# Mutating a minibinder against a BolA family protein

The target is a BolA family protein from Halobacteria.

Target sequence: MDSAEVEAQIESEIPDATATVSLPRTPDENHEDSHFAAVIVSPAFENKSLVEQHELVYDALGDAMTTEIHALEMKTYTPDEYDQTASVE

Starting minibinder: NPGERAIRERKLLVKKATLLIKAYRKAKKILKKDDNKRQLDTVKANLMKAIKNNDLKKFLVVGQIMRTFLRFVMTEKEYAGIADIFAKFLQ

Folding the sequences together gives this model.
Amino acid sequence: MDSAEVEAQIESEIPDATATVSLPRTPDENHEDSHFAAVIVSPAFENKSLVEQHELVYDALGDAMTTEIHALEMKTYTPDEYDQTASVE
Amino acid sequence: NPGERAIRERKLLVKKATLLIKAYRKAKKILKKDDNKRQLDTVKANLMKAIKNNDLKKFLVVGQIMRTFLRFVMTEKEYAGIADIFAKFLQ
Repeated sequence: MDSAEVEAQIESEIPDATATVSLPRTPDENHEDSHFAAVIVSPAFENKSLVEQHELVYDALGDAMTTEIHALEMKTYTPDEYDQTASVE
Repeated sequence: NPGERAIRERKLLVKKATLLIKAYRKAKKILKKDDNKRQLDTVKANLMKAIKNNDLKKFLVVGQIMRTFLRFVMTEKEYAGIADIFAKFLQ
């Protein structure tokens, strides 16, 4: 899978989600096997713990998490939370 | 040789379980907020369930949830203390 396919699967399975998926921007050169970084915003995360939010993302990706994606870094937000992070002073 | 594959998968599960239990114990000492400790304990319980069921695929997914959760809630400096463990887990 590439980043666009990962985005599409998250967005298709999680209601009203916006997923931005990229390769990690780390200085480590050893993270080449399907490592992805994702920022996911959805109202489906409201009233859920962080672990529950991350579980929704892994459930949305299904078998891909065990066959095609080696590692997924993620940050999950409700829309209100994300609006607060977008407020750069 | 199907017997060899089963042995290899069990060895991998045990090795990675040892790593994740180490990460759990270190993170549990570092986390301050009760809610974060409670969520970490939930992840650990799910890891133990996957180990009991000998479910390597579920175990790996739950281990990645532990990693992404801790990266979210720990500061960069706090996470640096366990980053090597997760690097080995992902290998």

All structures and binding effects described here come from calculation, not experiment.

## Round 1: Q64V+F69Q

Q: Binder Gln64 lies against target Tyr58 and hydrogen-bonds to it and to the His70 backbone, while binder Phe69 rests on target Leu50 and Val51. What does Q64V+F69Q do?

A: It is predicted to be very harmful, so the starting design remains the running best. No reliable bound structure emerges. Losing a hydrogen bond or hydrophobic cover could be responsible, but the two cannot be separated.

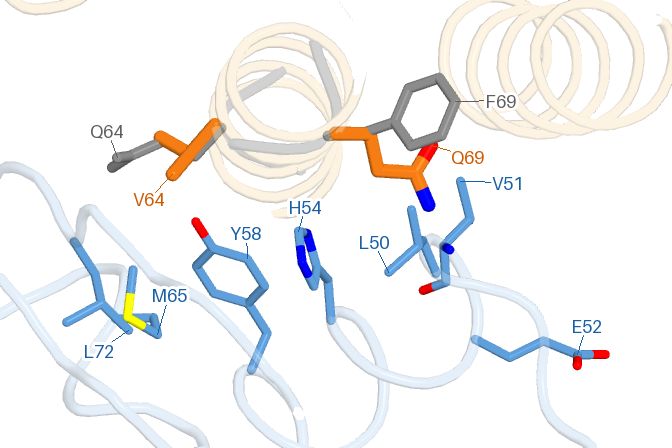
Q64V+F69Q overlaid on the earlier pose near target Leu50, Val51 and Tyr58, with old side chains gray, new ones orange and target residues blue. In every panel, a dashed line is a polar contact in that particular model; only those that persist from model to model count as bonds in the text.

## Round 2: R71H

Q: Binder Arg71 leans on target Glu73 and forms a salt bridge with it. How does R71H fare?

A: The mutation is predicted to be harmless but brings no gain, and it is not kept. Histidine hydrogen-bonds to Glu73, which may make up for the lost charge pairing.

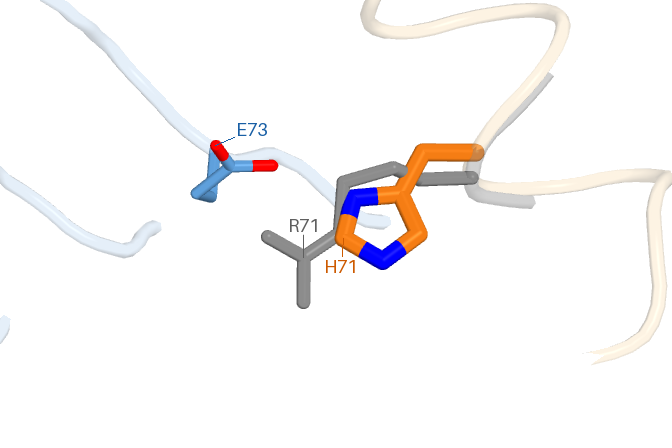
R71H beside target Glu73.

## Round 3: T68W+Q91Y

Q: Binder Thr68 hydrogen-bonds to target His54 and touches Tyr58 and Met74, whereas the binder's terminal Gln91 has no lasting contact. What follows from T68W+Q91Y?

A: The calculation strongly disfavors the pair, which is dropped. The model cannot place this binder with confidence. Tryptophan may be too bulky for threonine's space, although Q91Y could contribute too.

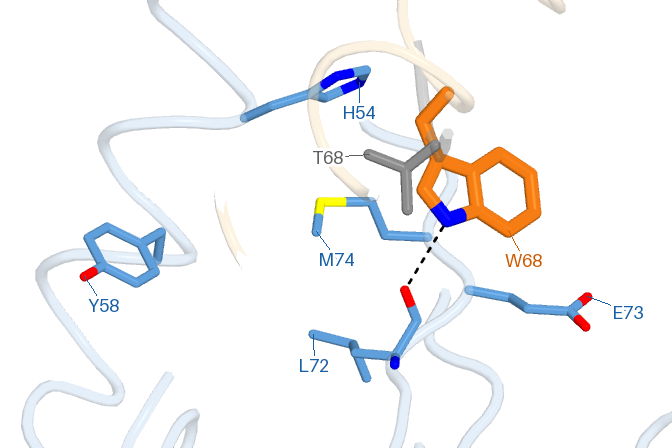
T68W among target His54, Tyr58 and Met74.

## Round 4: Q39L+I65Y

Q: Gln39, on the binder's second helix, hydrogen-bonds to target Ser49 and the backbone of Leu50 and Val51. Binder Ile65, on the third, sits against target Glu55 and Tyr58. What is the effect of Q39L+I65Y?

A: The predicted effect is strongly negative, and the running best stands. The binding geometry becomes uncertain. Leucine cannot make the amide's hydrogen bonds and tyrosine may crowd the target helix, so either could be at fault.

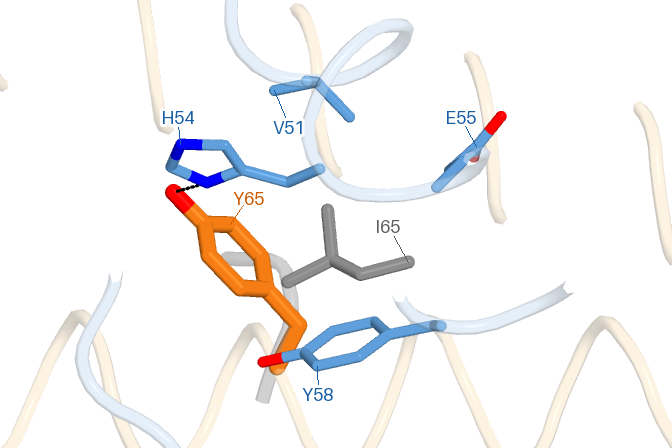
I65Y facing target Val51, His54, Glu55 and Tyr58.

## Round 5: Q64H

Q: Binder Gln64 reaches both target Tyr58 and the His70 backbone. What happens with Q64H?

A: It is predicted to be tolerated, about level with the running best, which keeps glutamine. Histidine retains the Tyr58 contacts, loses the His70 bond and adds packing against target Met65. The exchange appears roughly even.

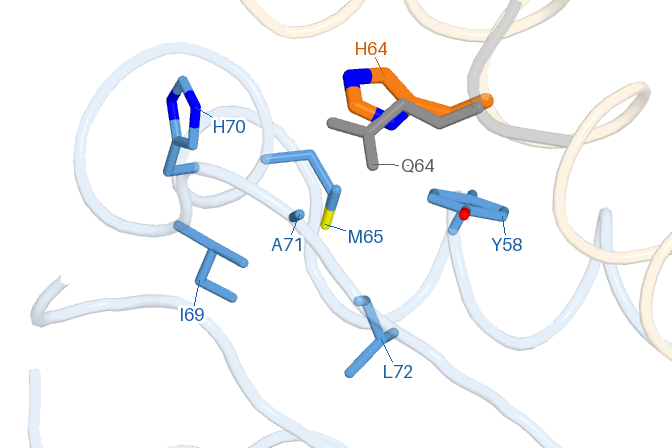
Q64H near target Tyr58, Met65 and His70.

## Round 6: Q39L

Q: Binder Gln39 hydrogen-bonds to target Ser49, Leu50 and Val51, where a loop enters a helix. What does Q39L do alone?

A: By the model, this variant is less likely to bind, and it is set aside. No dependable complex is predicted, plausibly because a hydrocarbon side chain cannot satisfy the polar groups at the helix start. The penalty is milder than in round 4, suggesting that I65Y adds damage there.

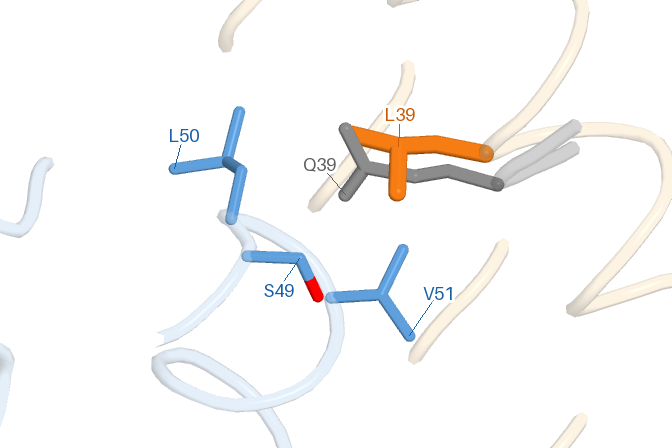
Q39L beside target Ser49, Leu50 and Val51.

## Round 7: R71Q+L90F

Q: Binder Arg71 pairs with target Glu73. Binder Leu90, on the fourth helix, touches target Ala71 and hydrogen-bonds through its own backbone to target His70. How does R71Q+L90F compare?

A: It is predicted to be damaging and is not carried forward. Its contacts are unresolved. Since histidine can replace Arg71 without a salt bridge, the larger ring at position 90 is a reasonable suspect, but neither mutation is tested alone.

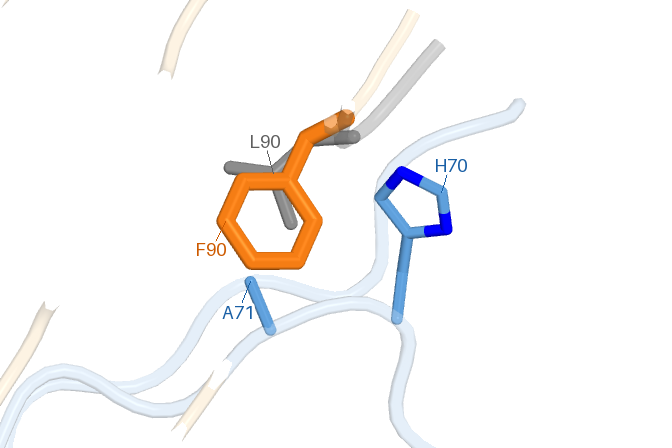
L90F next to target His70 and Ala71.

## Round 8: F72N

Q: The ring of binder Phe72 lies against target Leu50, His54 and Lys75. What comes of F72N?

A: The calculation strongly favors it, and it becomes the running best. Asn72 still touches Leu50 and now hydrogen-bonds to the backbone of target Met74, in a strand. A small amide probably suits this accessible backbone better than a bulky ring that offers it no such bond.

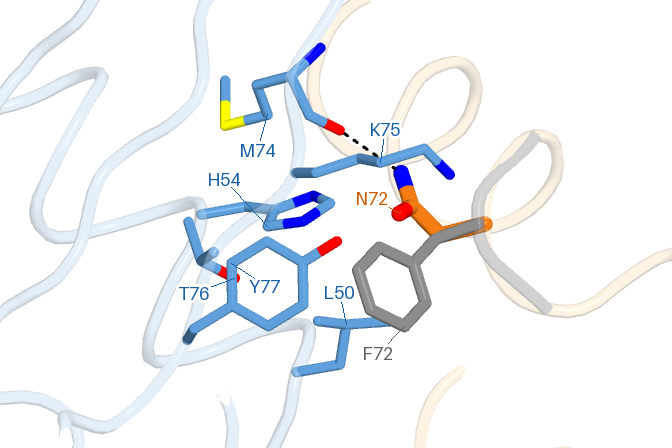
F72N among target Leu50, His54, Met74 and Lys75.

## Round 9: Q39W+N72K

Q: Both binder amides bond to target backbone, Gln39 at Leu50 and Val51, and Asn72 at Met74. Where does Q39W+N72K lead?

A: The predicted effect is sharply negative, so both amides stay. The model finds no convincing way to seat this variant. The larger replacements may each disrupt a backbone contact, though their shares are unknown.

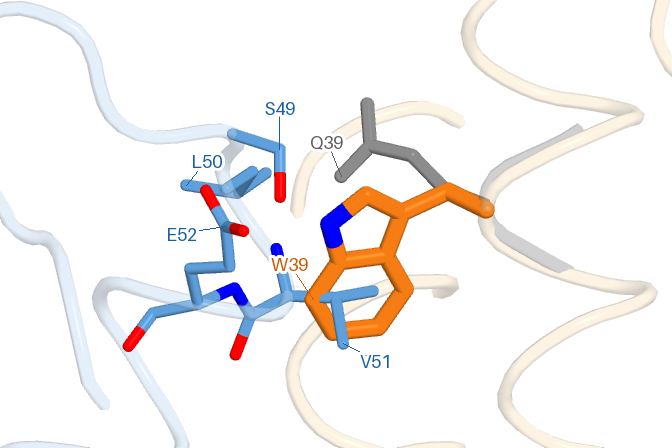
Q39W overlaid on the earlier pose, near target Ser49, Leu50 and Val51.

## Round 10: Q39V

Q: Besides hydrogen bonding, binder Gln39 nestles against target Ser49 and Val51. What does Q39V bring?

A: This single mutation is predicted to be very damaging and is discarded. There is no trustworthy structure to inspect. Valine, like leucine, lacks a polar group, which supports the inference that hydrophobic contact cannot replace these hydrogen bonds.

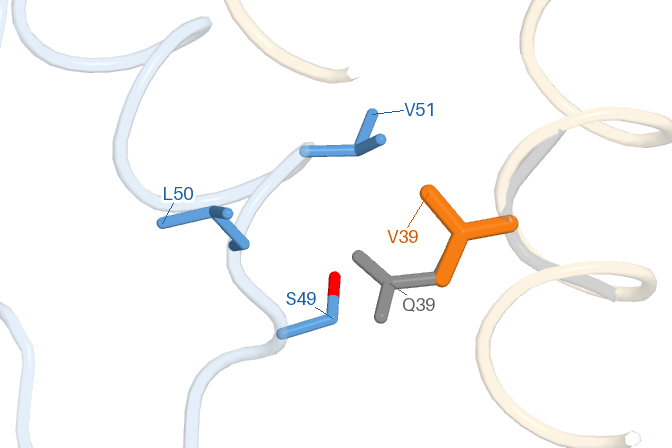
Q39V overlaid on the earlier pose, beside target Ser49, Leu50 and Val51.

## Round 11: I65L+R71K

Q: Binder Ile65 touches target Glu55 and Tyr58, and binder Arg71 pairs with target Glu73. How does I65L+R71K fare?

A: The pair is predicted to be helpful and joins F72N in the running best. Binder Leu65 keeps the old contacts and also reaches target Val51 and His54, while Lys71 preserves the salt bridge. Elsewhere, binder Thr68 gains a hydrogen bond to target Tyr58, and binder Lys57 loses a salt bridge with target Asp63. Leucine branches farther from the backbone and may fit the target helix better, but its contribution is not isolated.

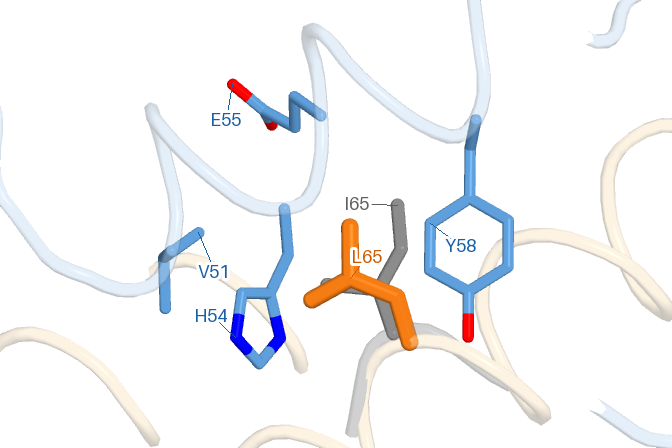
I65L against target Val51, His54, Glu55 and Tyr58.

## Round 12: V61S+V73R

Q: Binder Val61 rests on target Tyr58, and binder Val73 only grazes target Leu50. What is the result of V61S+V73R?

A: The variant is far less likely to bind, by the model, and both valines remain. Its placement is unclear. Serine may leave Tyr58 poorly covered, or arginine may put bulk and charge into a hydrophobic area.

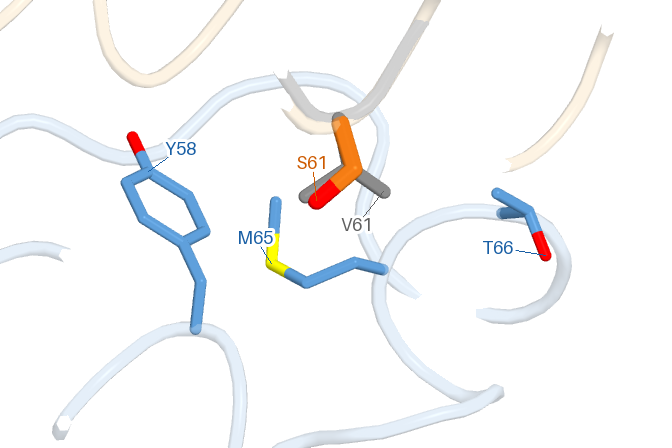
V61S overlaid on the earlier pose, near target Tyr58, Met65 and Thr66.

## Round 13: L65V+F69R

Q: Binder Leu65 meets target Val51, His54, Glu55 and Tyr58, and binder Phe69 covers target Leu50 and Val51. What does L65V+F69R do?

A: It is heavily disfavored by the calculation, leaving the running best unchanged. No clear binding mode appears. Valine shortens the reach and arginine brings charge to a nonpolar patch, and either might undo the packing.

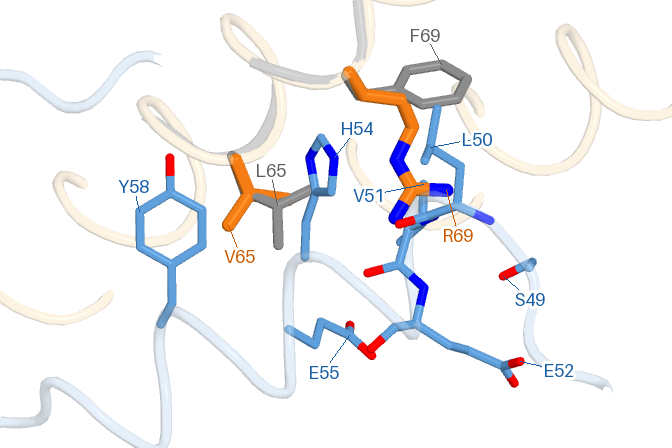
L65V+F69R overlaid on the earlier pose, facing target Leu50, Val51, His54 and Tyr58.

## Round 14: Q39F+N72D

Q: Binder Gln39 bonds to the target around Ser49, and binder Asn72 to the target's Met74 backbone. How does Q39F+N72D turn out?

A: The combination is predicted to be very harmful and is not adopted. The complex cannot be modelled reliably. Phenylalanine presumably forfeits Gln39's hydrogen bonds. Aspartate keeps asparagine's shape but swaps a hydrogen-bond donor for negative charge, which may also cost something.

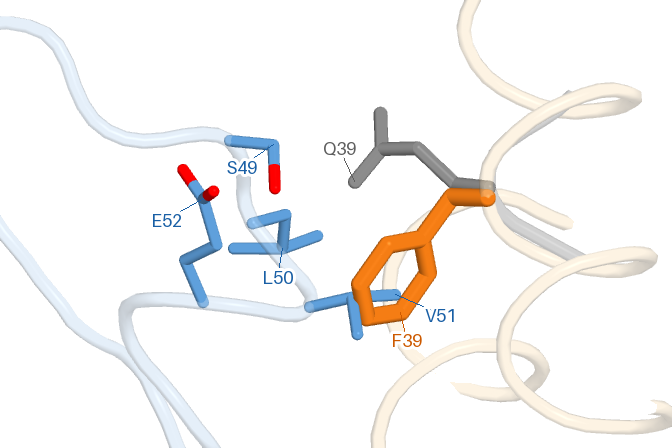
Q39F overlaid on the earlier pose, by target Ser49, Leu50 and Val51.

## Round 15: N46K+R67L

Q: Binder Asn46 just brushes target Glu55. In the running best, binder Arg67 hydrogen-bonds to the target's Leu72 backbone and forms a salt bridge with Glu73. What about N46K+R67L?

A: It is predicted to be advantageous, and both mutations enter the running best. Lys46 lies against Glu55 in a new salt bridge, while Leu67 hardly reaches Glu73. Binder Gln64 picks up a bond to the target's Leu72 backbone and touches Ala71. Binder Thr68 now packs against target His54, but loses its hydrogen bonds to His54 and Tyr58 and its packing against Met74. The new charge pair may drive the gain, with Gln64 covering for arginine, though neither mutation is tested separately.

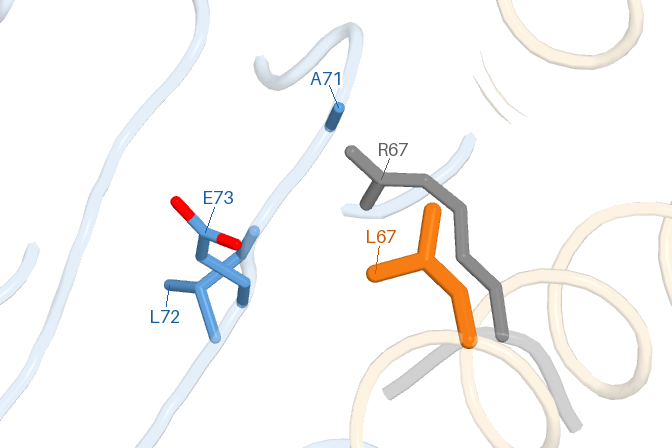
R67L near target Ala71, Leu72 and Glu73.

## Round 16: L65S

Q: Binder Leu65 spans target Val51, His54, Glu55 and Tyr58. What happens with L65S?

A: The predicted effect is strongly negative, so leucine stays. Serine touches only Tyr58. Binder Thr68 trades packing against Tyr58 for a hydrogen bond and loses a bond to the target's Met74 backbone, while binder Asn72 loses contact with His54. A small polar residue probably leaves a gap that unsettles its neighbors.

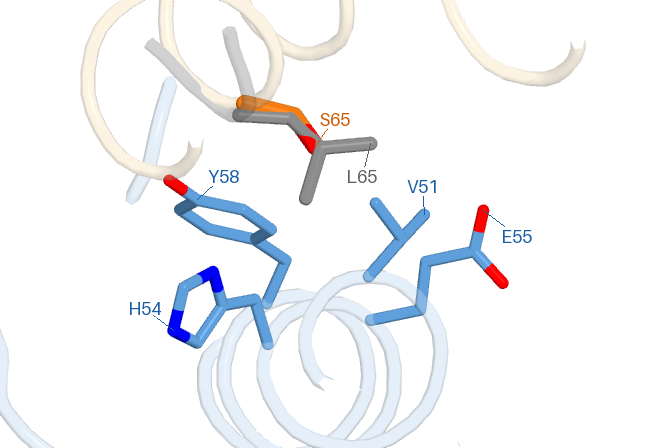
L65S opposite target Val51, His54, Glu55 and Tyr58.

## The design with N46K+I65L+R67L+R71K+F72N

The best design overall comes from round 15 and is, by the model, far more likely to bind than the starting design.

Its sequence: NPGERAIRERKLLVKKATLLIKAYRKAKKILKKDDNKRQLDTVKAKLMKAIKNNDLKKFLVVGQLMLTFLKNVMTEKEYAGIADIFAKFLQ

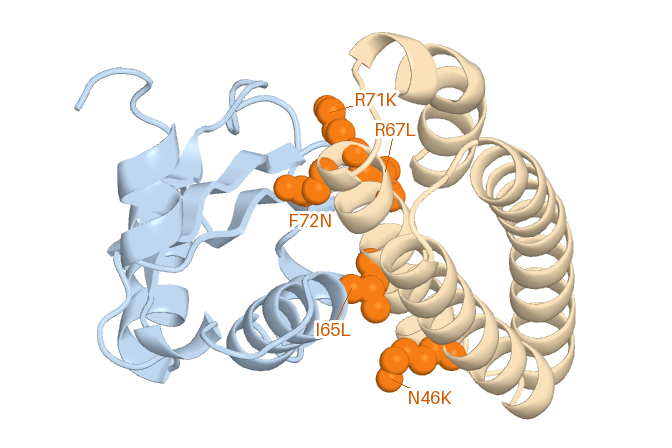
The whole final complex, with the target pale blue, the binder pale orange and side chains that differ from the start as orange spheres.

## What this target wants from a binder

The predictions favor hydrophobic side chains along the binder's third helix, with Val61, Leu65 and Phe69 covering target Leu50, Val51, His54 and Tyr58. Serine at binder position 65 is strongly disfavored, as are pairs that put tyrosine or valine there, polar residues at 61 or 69, or tryptophan in place of the compact Thr68.

Around that patch, the calculation favors amides that bond to target backbone: binder Gln39 at the helix start, and binder Asn72, rather than phenylalanine, at the strand. Every variant with a hydrophobic residue at 39 is disfavored. Binder Gln64 also bonds to backbone, though histidine is tolerated there in the starting design.

Finally, the favored design sets binder Lys46 and Lys71 opposite target Glu55 and Glu73, and keeps binder Leu90 against target Ala71. Each lysine arrives with another mutation, and histidine is also tolerated at binder position 71, so the predicted case for these charges is less certain than that for Gln39, Leu65 and Asn72.